User: The target is an N-acetyltransferase domain-containing protein from Gammaproteobacteria.

Target sequence: MTAAIIRFAKPEEASVISELALRSKGYWGYDPAFLASCKEELTYNESQLSSQTYCVKVAELNEHTITGFFALNFLESEHPELEALFIDPNFVGQGWGKFLLSEAITVAKTYKAKSIKLQSDPFAENFYLANGAVKVAETESHSIPGRFLPLLEICL

Starting binder: QKKFDMTPERRKEIIEELFKEMPNVKTPEELIDLISKFAKKYGAKTPRQFVIMQDLVYDVYSEYNN

Predicted starting complex, target first:
Amino acid sequence: MTAAIIRFAKPEEASVISELALRSKGYWGYDPAFLASCKEELTYNESQLSSQTYCVKVAELNEHTITGFFALNFLESEHPELEALFIDPNFVGQGWGKFLLSEAITVAKTYKAKSIKLQSDPFAENFYLANGAVKVAETESHSIPGRFLPLLEICL
Amino acid sequence: QKKFDMTPERRKEIIEELFKEMPNVKTPEELIDLISKFAKKYGAKTPRQFVIMQDLVYDVYSEYNN
Repeated sequence: MTAAIIRFAKPEEASVISELALRSKGYWGYDPAFLASCKEELTYNESQLSSQTYCVKVAELNEHTITGFFALNFLESEHPELEALFIDPNFVGQGWGKFLLSEAITVAKTYKAKSIKLQSDPFAENFYLANGAVKVAETESHSIPGRFLPLLEICL
Repeated sequence: QKKFDMTPERRKEIIEELFKEMPNVKTPEELIDLISKFAKKYGAKTPRQFVIMQDLVYDVYSEYNN
């Protein structure tokens, strides 16, 4: 039995989504100091959730439980950035990531973007590669100077 | 052309036109193209407005194929 949907995140869900992102990042075993250094990057606010150029959608199970979310930033409209794809640790390994990524791809295609760009956590790189991404470079982390992450691209 | 405004009257007009187009939608790519076309036709400019149209088109598509 599955009553799963993907819908726009509500602005009042900003803290819930931010806490989910932090839990999801911590799933990989990062120590607390490292997670603290990522906190600003992993924090969403109401303005972003109602933005005309951010697309933030949640996966929701049984009208009650948010299992994950993604955020697409269309600042560069031809090459939007997938800034977030996070799954609640209790729901990892059940296909929610693919479900959310497929929706993100559809959103970008509908807007006629040429590709989606993302900086991947090293632990997530293989997931993206298995789902149509290619590694095009390594780029410096937005939030942690000196840390370089895989830069991936999904051609549309 | 038109300002993007999802009033009940505009929504009904869009739904009626979408039902006329559904027989011509054979592939996922054709559905995406229809979404883009209708978004532009009805004045969508921002990514959020495009997603609003996308969600409406998928609702109609699901209803048509049920």

Every structure and binding outcome here is a computational prediction, not a measurement.

Round 1 is p.Tyr58Met, in the binder's third helix, where the tyrosine rests against target Thr106. In which direction does it push predicted binding?

Advisor: Upward, and this variant becomes the parent. Met58 only grazes target Thr106, while binder Ile32 picks up contact with target Thr110. A slimmer, flexible side chain may let the binder settle more comfortably.

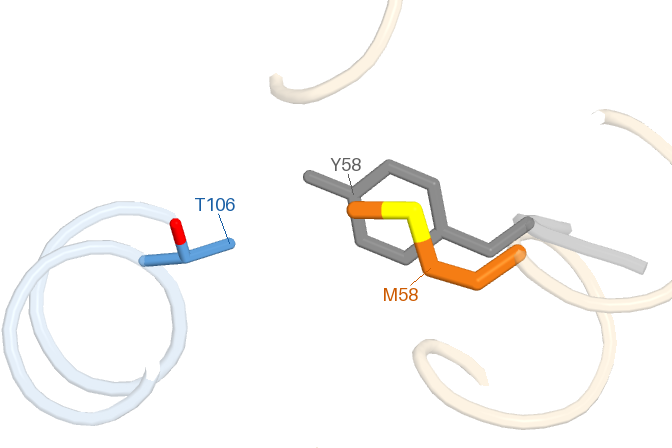
Binder p.Tyr58Met beside target Thr106, with the old side chain gray, the new one orange and the target blue. In every panel, a dashed line is a polar contact in that particular model; a bond that most other predictions lack is treated as absent in the text.

User: Round 2 is p.Pro28Asp, at a second-helix position with no lasting target contact. If the parent acquires it, which way would modelled binding move?

Advisor: Upward, most likely, so it is carried forward. Asp28 makes no lasting contact either, and binder Ile32 loses its contact with target Thr110. The interface doesn't explain the gain.

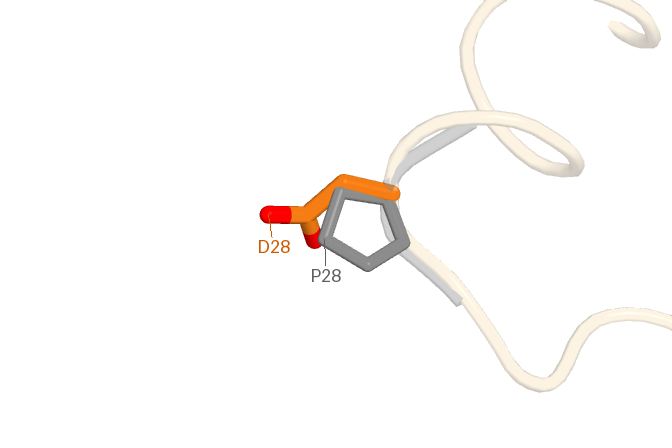
Binder p.Pro28Asp, with no target residue near enough to draw.

User: Round 3 combines p.Phe50His, p.Val51Ile and p.Gln54Phe in the third helix. Phe50 lies against target Thr110 and Tyr111, and Val51 against target Phe8, Lys57 and Val107. Gln54 touches target Val107 and hydrogen-bonds to Glu103 and Thr110. Is predicted binding preserved?

Advisor: Preserved and improved, and all three mutations join the parent. His50 keeps the old packing and adds hydrogen bonds to target Thr110 and the Tyr111 backbone. Ile51 additionally reaches target Cys55, and Phe54 spreads across target Glu103, Thr106, Val107 and Thr110.

Elsewhere, binder Ile32 regains target Thr110 and binder Arg48 bonds to the target's Ser51 backbone, while binder Lys45 loses its backbone bond to target Tyr111 and binder Ile52 eases off target Phe8. Fuller nonpolar packing and a ring that can hydrogen-bond plausibly help, but no mutation can be credited alone.

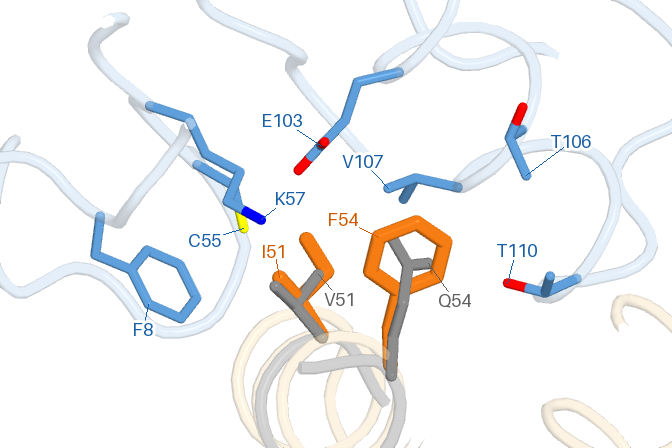
Binder p.Gln54Phe and p.Val51Ile among target Phe8, Cys55, Glu103, Val107 and Thr110.

User: Round 4, p.Phe54Lys, replaces the ring lying along the target helix from Glu103 to Thr110. Which way does it push predicted binding?

Advisor: Downward, so the parent keeps Phe54. Lys54 forms a salt bridge with target Glu103 and still touches Thr110, but leaves Thr106 and Val107 and sits near the target's positive Lys57. Among other shifts, binder Ser36 loses its bond to the target backbone. Lost packing and charge repulsion probably outweigh the salt bridge.

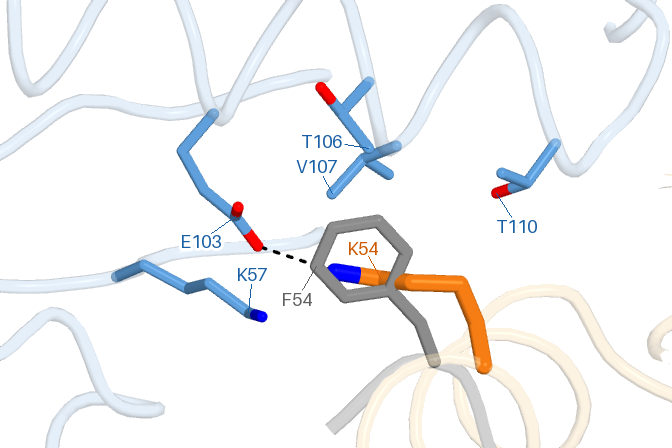
Binder p.Phe54Lys with target Lys57, Glu103, Thr106, Val107 and Thr110.

User: Round 5 is p.Ile52Lys, at a third-helix residue that just brushes target Phe8. Supposing the parent takes it on, where would computed binding go?

Advisor: Sharply downward, most likely, with no reliable bound arrangement. So slight a contact doesn't explain so large a loss, though a charge may be unwelcome beside the target's Phe8 ring. Ile52 stays.

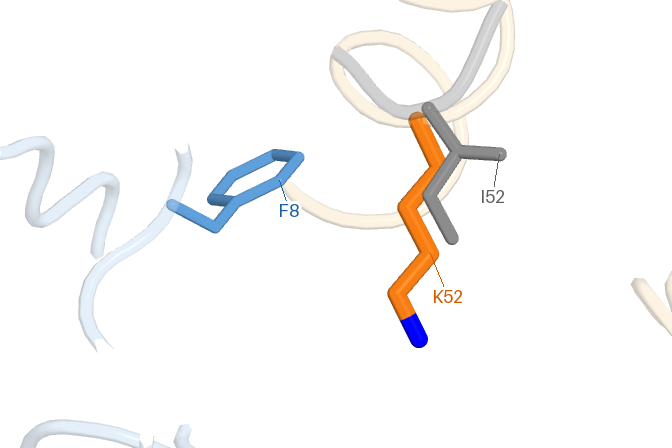
Binder p.Ile52Lys near target Phe8.

User: Round 6 is p.Pro47Lys. This proline, at the start of the third helix, nestles against target Thr53, Phe74 and Tyr111. Does predicted binding hold up?

Advisor: No, it's greatly reduced, and the binder cannot be placed with confidence. Proline is compact and suits a helix's first turn, whereas a long, charged lysine probably fits this aromatic niche poorly. The parent stands.

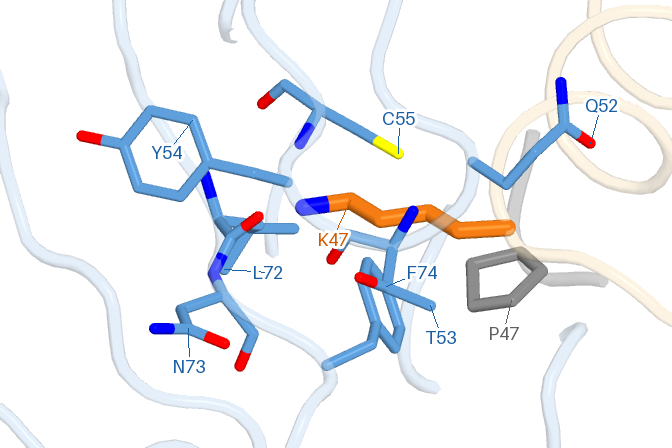
Binder p.Pro47Lys, overlaid on the parent's pose, near target Thr53, Cys55 and Phe74.

User: Round 7 brings p.Pro47Val, p.Arg48His and p.Ile52Tyr. Pro47 occupies that niche and Ile52 skims target Phe8. Arg48, also in the third helix, lies against target Phe8, Ser50 and Gln52 and hydrogen-bonds to the target backbone at Leu49, Ser51 and Gln52. Where do these push predicted binding?

Advisor: Far downward, so none is kept. There is no dependable complex to inspect. Histidine may lack the reach for arginine's hydrogen bonds, but the mutations' effects can't be separated.

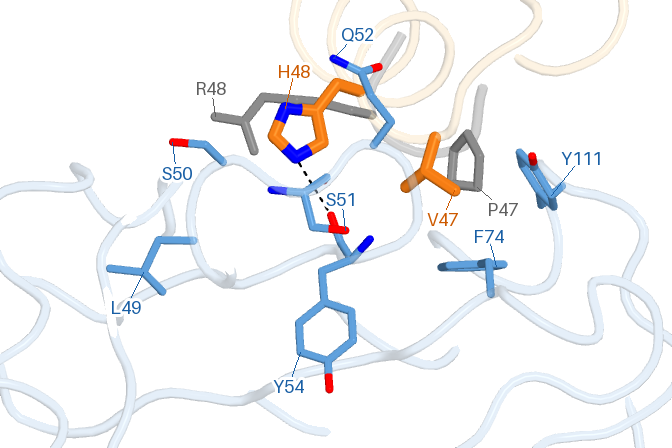
Binder p.Arg48His and p.Pro47Val with target Leu49, Ser51, Gln52, Phe74 and Tyr111.

User: Round 8 is p.Pro47Ile, p.Gln49Leu and p.Phe54Gln. Pro47 meets the target's aromatic niche, Gln49 grazes target Gln52, and Phe54 covers the target helix. If the parent gains these, how would modelled binding move?

Advisor: Steeply downward, most likely, without a credible placement, so the set is dropped. Earlier designs dock with Gln54, which suggests that this reversal alone is not the whole cause.

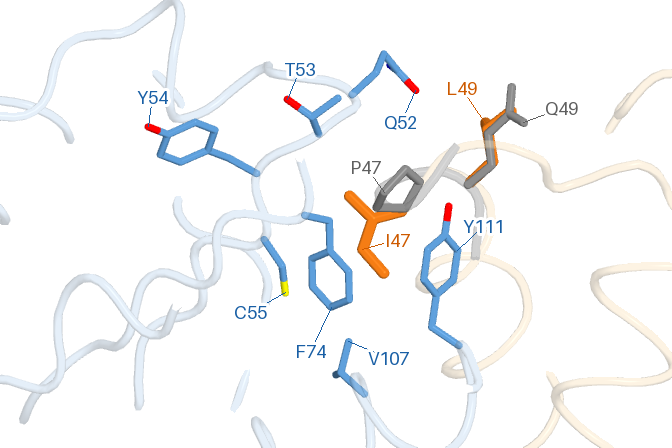
Binder p.Pro47Ile and p.Gln49Leu near target Gln52, Thr53, Phe74 and Tyr111.

User: Round 9 is p.Ser36Leu. This second-helix serine hydrogen-bonds to the backbone of target Thr110. Is predicted binding preserved?

Advisor: No, it's much reduced, and Ser36 stays. Leu36 touches target Thr110 and Lys112, but its side chain cannot hydrogen-bond. Binder Asp33 loses its salt bridge to target Lys112, and binder His50 its bonds to target Thr110 and Tyr111. The added bulk probably pries these polar partners apart.

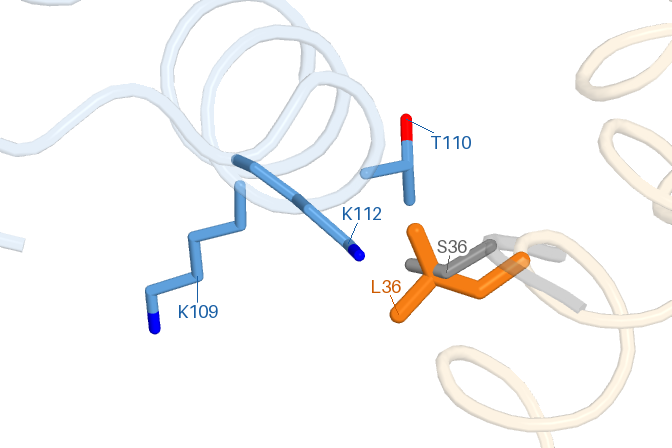
Binder p.Ser36Leu beside target Lys109, Thr110 and Lys112.

User: Round 10, p.Arg48Phe, changes the residue that leans on target Phe8 and bonds to the backbone between target Leu49 and Gln52. In which direction does it push computed binding?

Advisor: Strongly downward, leaving no trustworthy pose. Phenylalanine offers packing surface but no side-chain hydrogen-bond donors, so arginine's grip on the target backbone likely matters. The parent retains it.

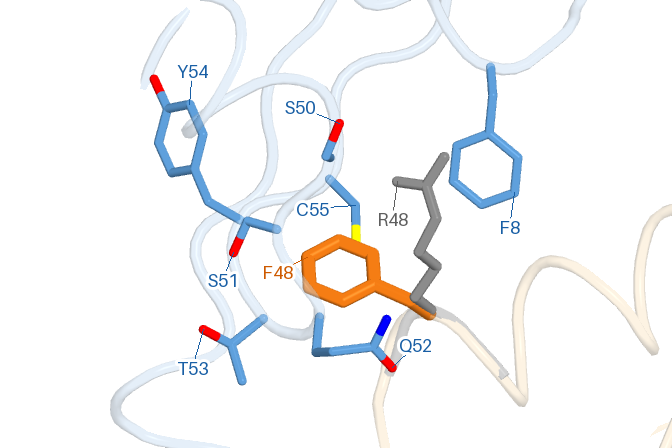
Binder p.Arg48Phe, superimposed on the parent's pose, with target Phe8, Ser50, Ser51 and Gln52.

User: Round 11 joins p.Ser36Leu, p.Arg48Leu and p.Gln49Met. Ser36 and Arg48 bond to the target backbone, while Gln49 lightly meets target Gln52. Were the parent to acquire these, where would predicted binding go?

Advisor: Far downward, most likely; no convincing complex emerges and nothing is kept. Leu36 is already costly alone, and removing arginine's donors may compound that. The effect of Met49 is unresolved.

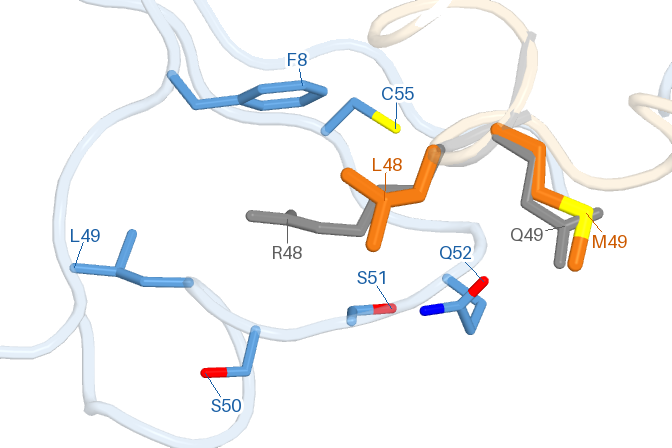
Binder p.Arg48Leu and p.Gln49Met, placed on the parent's pose, near target Phe8, Leu49 and Gln52.

User: Round 12 is p.Pro47Ala, p.Gln49Met and p.Asp55Glu. Pro47 sits in the aromatic niche and Gln49 skims target Gln52. Asp55, farther along the third helix, forms a salt bridge with target Lys57, close to the target's negative Glu103. Does modelled binding survive intact?

Advisor: No, it falls heavily, with the binder's position uncertain, so the parent is unchanged. Alanine may underfill the niche, and the longer glutamate could edge toward target Glu103, but neither idea is tested alone.

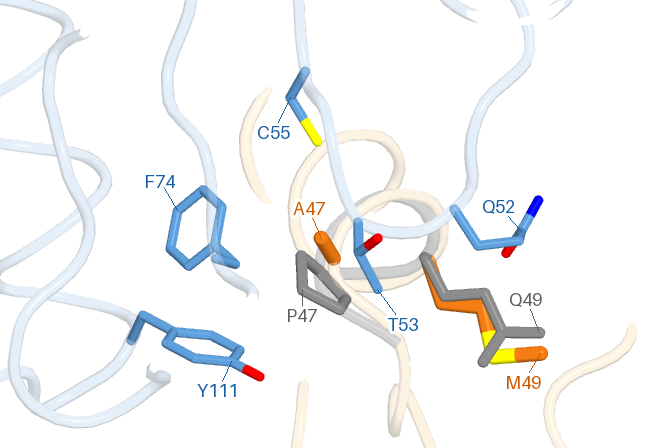
Binder p.Pro47Ala and p.Gln49Met, overlaid on the parent's pose, with target Gln52, Phe74 and Tyr111.

User: Round 13 is p.Ile35Val, p.Gln49Tyr and p.Phe54Leu. Ile35, in the second helix, contacts target Thr110, Gln49 brushes target Gln52, and Phe54 spans target Glu103 to Thr110. Which way do they push predicted binding?

Advisor: Downward by a wide margin, so they are set aside. Val35 still meets target Thr110 and Tyr49 rests on target Gln52, but Leu54 reaches only target Thr106 and Val107. Binder Lys45 regains its bond to target Tyr111, while binder Arg48 and Ile51 lose target Ser51 and Lys57, respectively. Reduced coverage of the target helix is one possible cause.

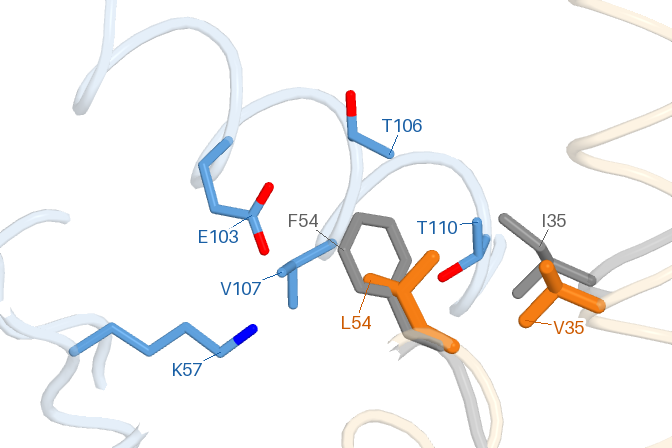
Binder p.Phe54Leu and p.Ile35Val with target Glu103, Thr106, Val107 and Thr110.

User: Round 14 is p.Pro47Thr, p.Arg48Gln and p.Phe54Trp. The old residues engage the target's aromatic niche, its backbone around Ser51 and its helix around Val107, respectively. With these in the parent, how would computed binding move?

Advisor: Sharply downward, most likely, and they aren't adopted. No reliable pose remains. Several well-connected side chains change together, so this says little about tryptophan itself.

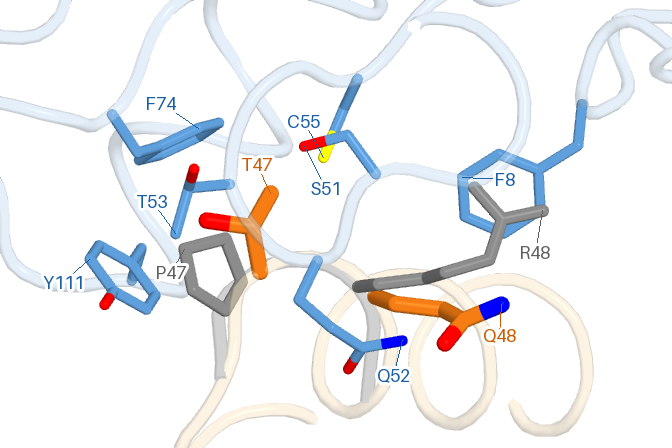
Binder p.Arg48Gln and p.Pro47Thr, set on the parent's pose, near target Phe8, Gln52, Phe74 and Tyr111.

User: Round 15 is p.Pro47His alone, at the proline touching target Thr53, Phe74 and Tyr111. Is predicted binding maintained?

Advisor: No, it's far weaker, with no dependable docking, and Pro47 stays. A ring might seem suited to aromatic neighbors, yet histidine fares poorly, as lysine does. The site probably depends on proline's compact shape or constrained backbone.

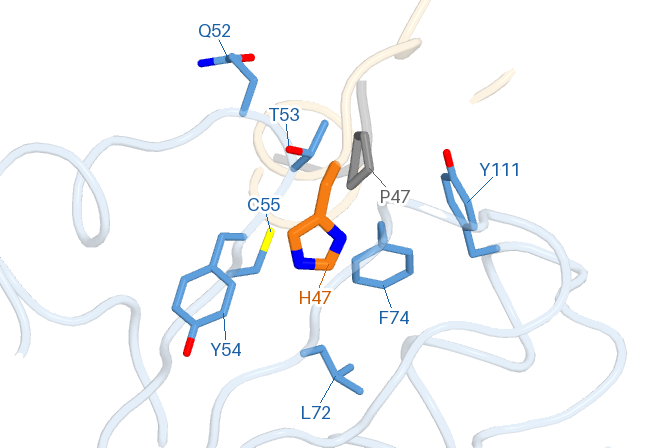
Binder p.Pro47His, superimposed on the parent's pose, beside target Thr53, Phe74 and Tyr111.

User: Round 16 is p.Glu16Lys, p.Arg48Lys and p.Phe54Arg. Glu16, in the first helix, has no persistent target contact; Arg48 bonds to the target backbone, and Phe54 lies over target Val107. Where do these push modelled binding?

Advisor: Steeply downward, with no clear placement, so the parent stands. Lys48 keeps the charge but lacks arginine's branched array of donors, and Arg54 may share the drawbacks of Lys54. Their separate costs are unknown.

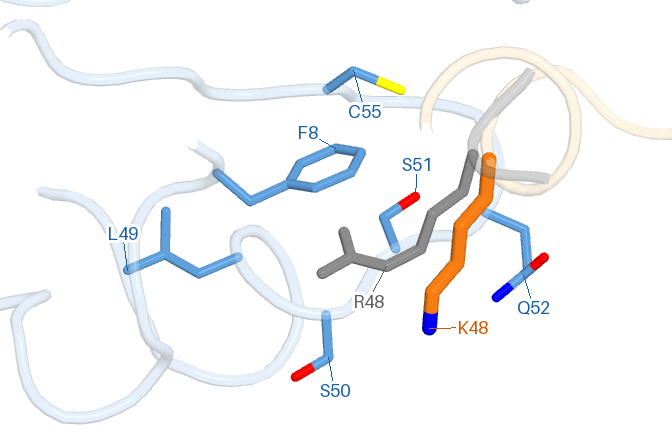
Binder p.Arg48Lys, overlaid on the parent's pose, with target Phe8, Leu49, Ser51 and Gln52.

User: Round 17 is p.Ile32Leu, p.Pro47Phe and p.Ile51Arg. Second-helix Ile32 touches target Lys109 and Thr110, Pro47 sits in its niche, and Ile51 meets target Phe8, Cys55, Lys57 and Val107. If the parent takes these, where would predicted binding head?

Advisor: Far downward, most likely, without a credible complex, so none carries forward. Besides the loss of proline, Arg51 would put a positive charge on a largely nonpolar patch beside target Lys57. Either could contribute.

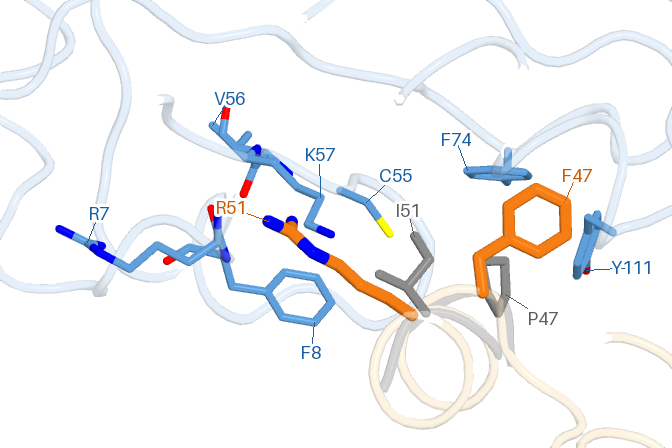
Binder p.Pro47Phe and p.Ile51Arg, placed on the parent's pose, near target Phe8, Cys55, Lys57 and Phe74.

User: Round 18 is p.Ser36Lys, p.His50Tyr and p.Ile52Phe. Ser36 bonds to the target's Thr110 backbone, His50 bonds to target Thr110 and Tyr111, and Ile52 grazes target Phe8. Is computed binding preserved?

Advisor: No, it's greatly reduced, and the parent stays. Lys36 touches target Thr110 and Tyr50 touches target Tyr111, both without the old hydrogen bonds, while Phe52 hardly reaches target Phe8. Binder Asp33 loses its salt bridge, and binder Phe54 leaves target Thr110. Larger side chains may crowd the end of the target helix.

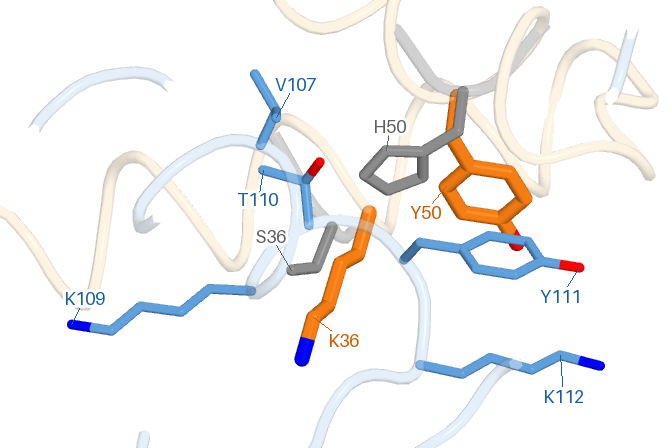
Binder p.His50Tyr and p.Ser36Lys around target Thr110, Tyr111 and Lys112.

User: Round 19 is p.Ile35Val alone, shortening a side chain that rests on target Thr110. In which direction does it push predicted binding?

Advisor: Nowhere; it stays about level, and the parent keeps Ile35. Val35 makes the same contact, so the extra carbon seems dispensable. The loss in round 13 therefore probably comes from Tyr49, Leu54 or the combination.

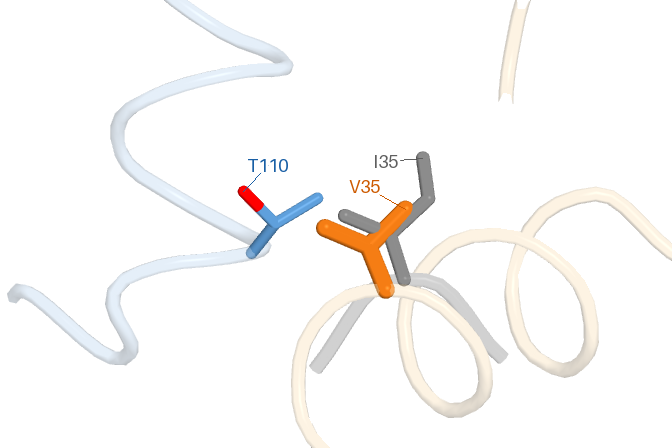
Binder p.Ile35Val against target Thr110.

User: Which design is best overall?

Advisor: The parent from round 3, carrying p.Pro28Asp, p.Phe50His, p.Val51Ile, p.Gln54Phe and p.Tyr58Met. It is predicted to bind far better than the starting design, with a confidently modelled interface.

Final binder: QKKFDMTPERRKEIIEELFKEMPNVKTDEELIDLISKFAKKYGAKTPRQHIIMFDLVMDVYSEYNN

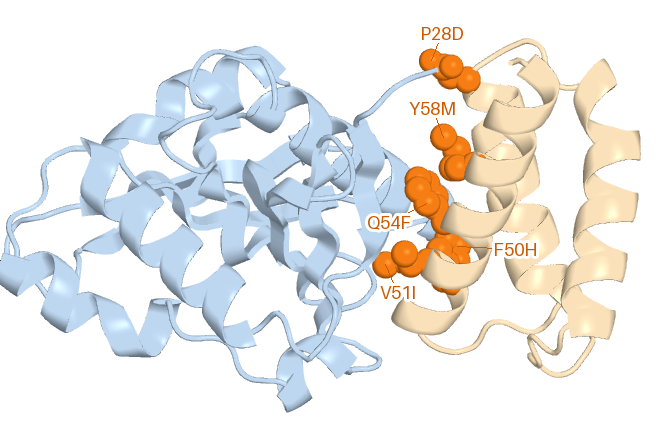
The whole final complex, with the target pale blue, the binder pale orange and side chains that differ from the start as orange spheres.

User: What does this target want from a binder?

Advisor: The predictions favor an interface built around the binder's third helix. It needs compact Pro47 against target Phe74 and Tyr111, and Arg48 donating hydrogen bonds to the target backbone. Nonpolar Ile51 and aromatic Phe54 cover the surface around target Val107, while His50 both packs and hydrogen-bonds at target Thr110 and Tyr111, though these three earn their gain as a group.

In the second helix, the predictions favor small, polar Ser36 and accept isoleucine or valine at position 35. Salt bridges from binder Asp33 and Asp55 to target Lys112 and Lys57 flank the interface, although neither is tested alone. Binder Met58 and Asp28 are preferred despite little or no contact.

They disfavor replacing Pro47 or Arg48, adding bulk at binder position 36, and putting lysine at 52 or 54, even where it gains a salt bridge.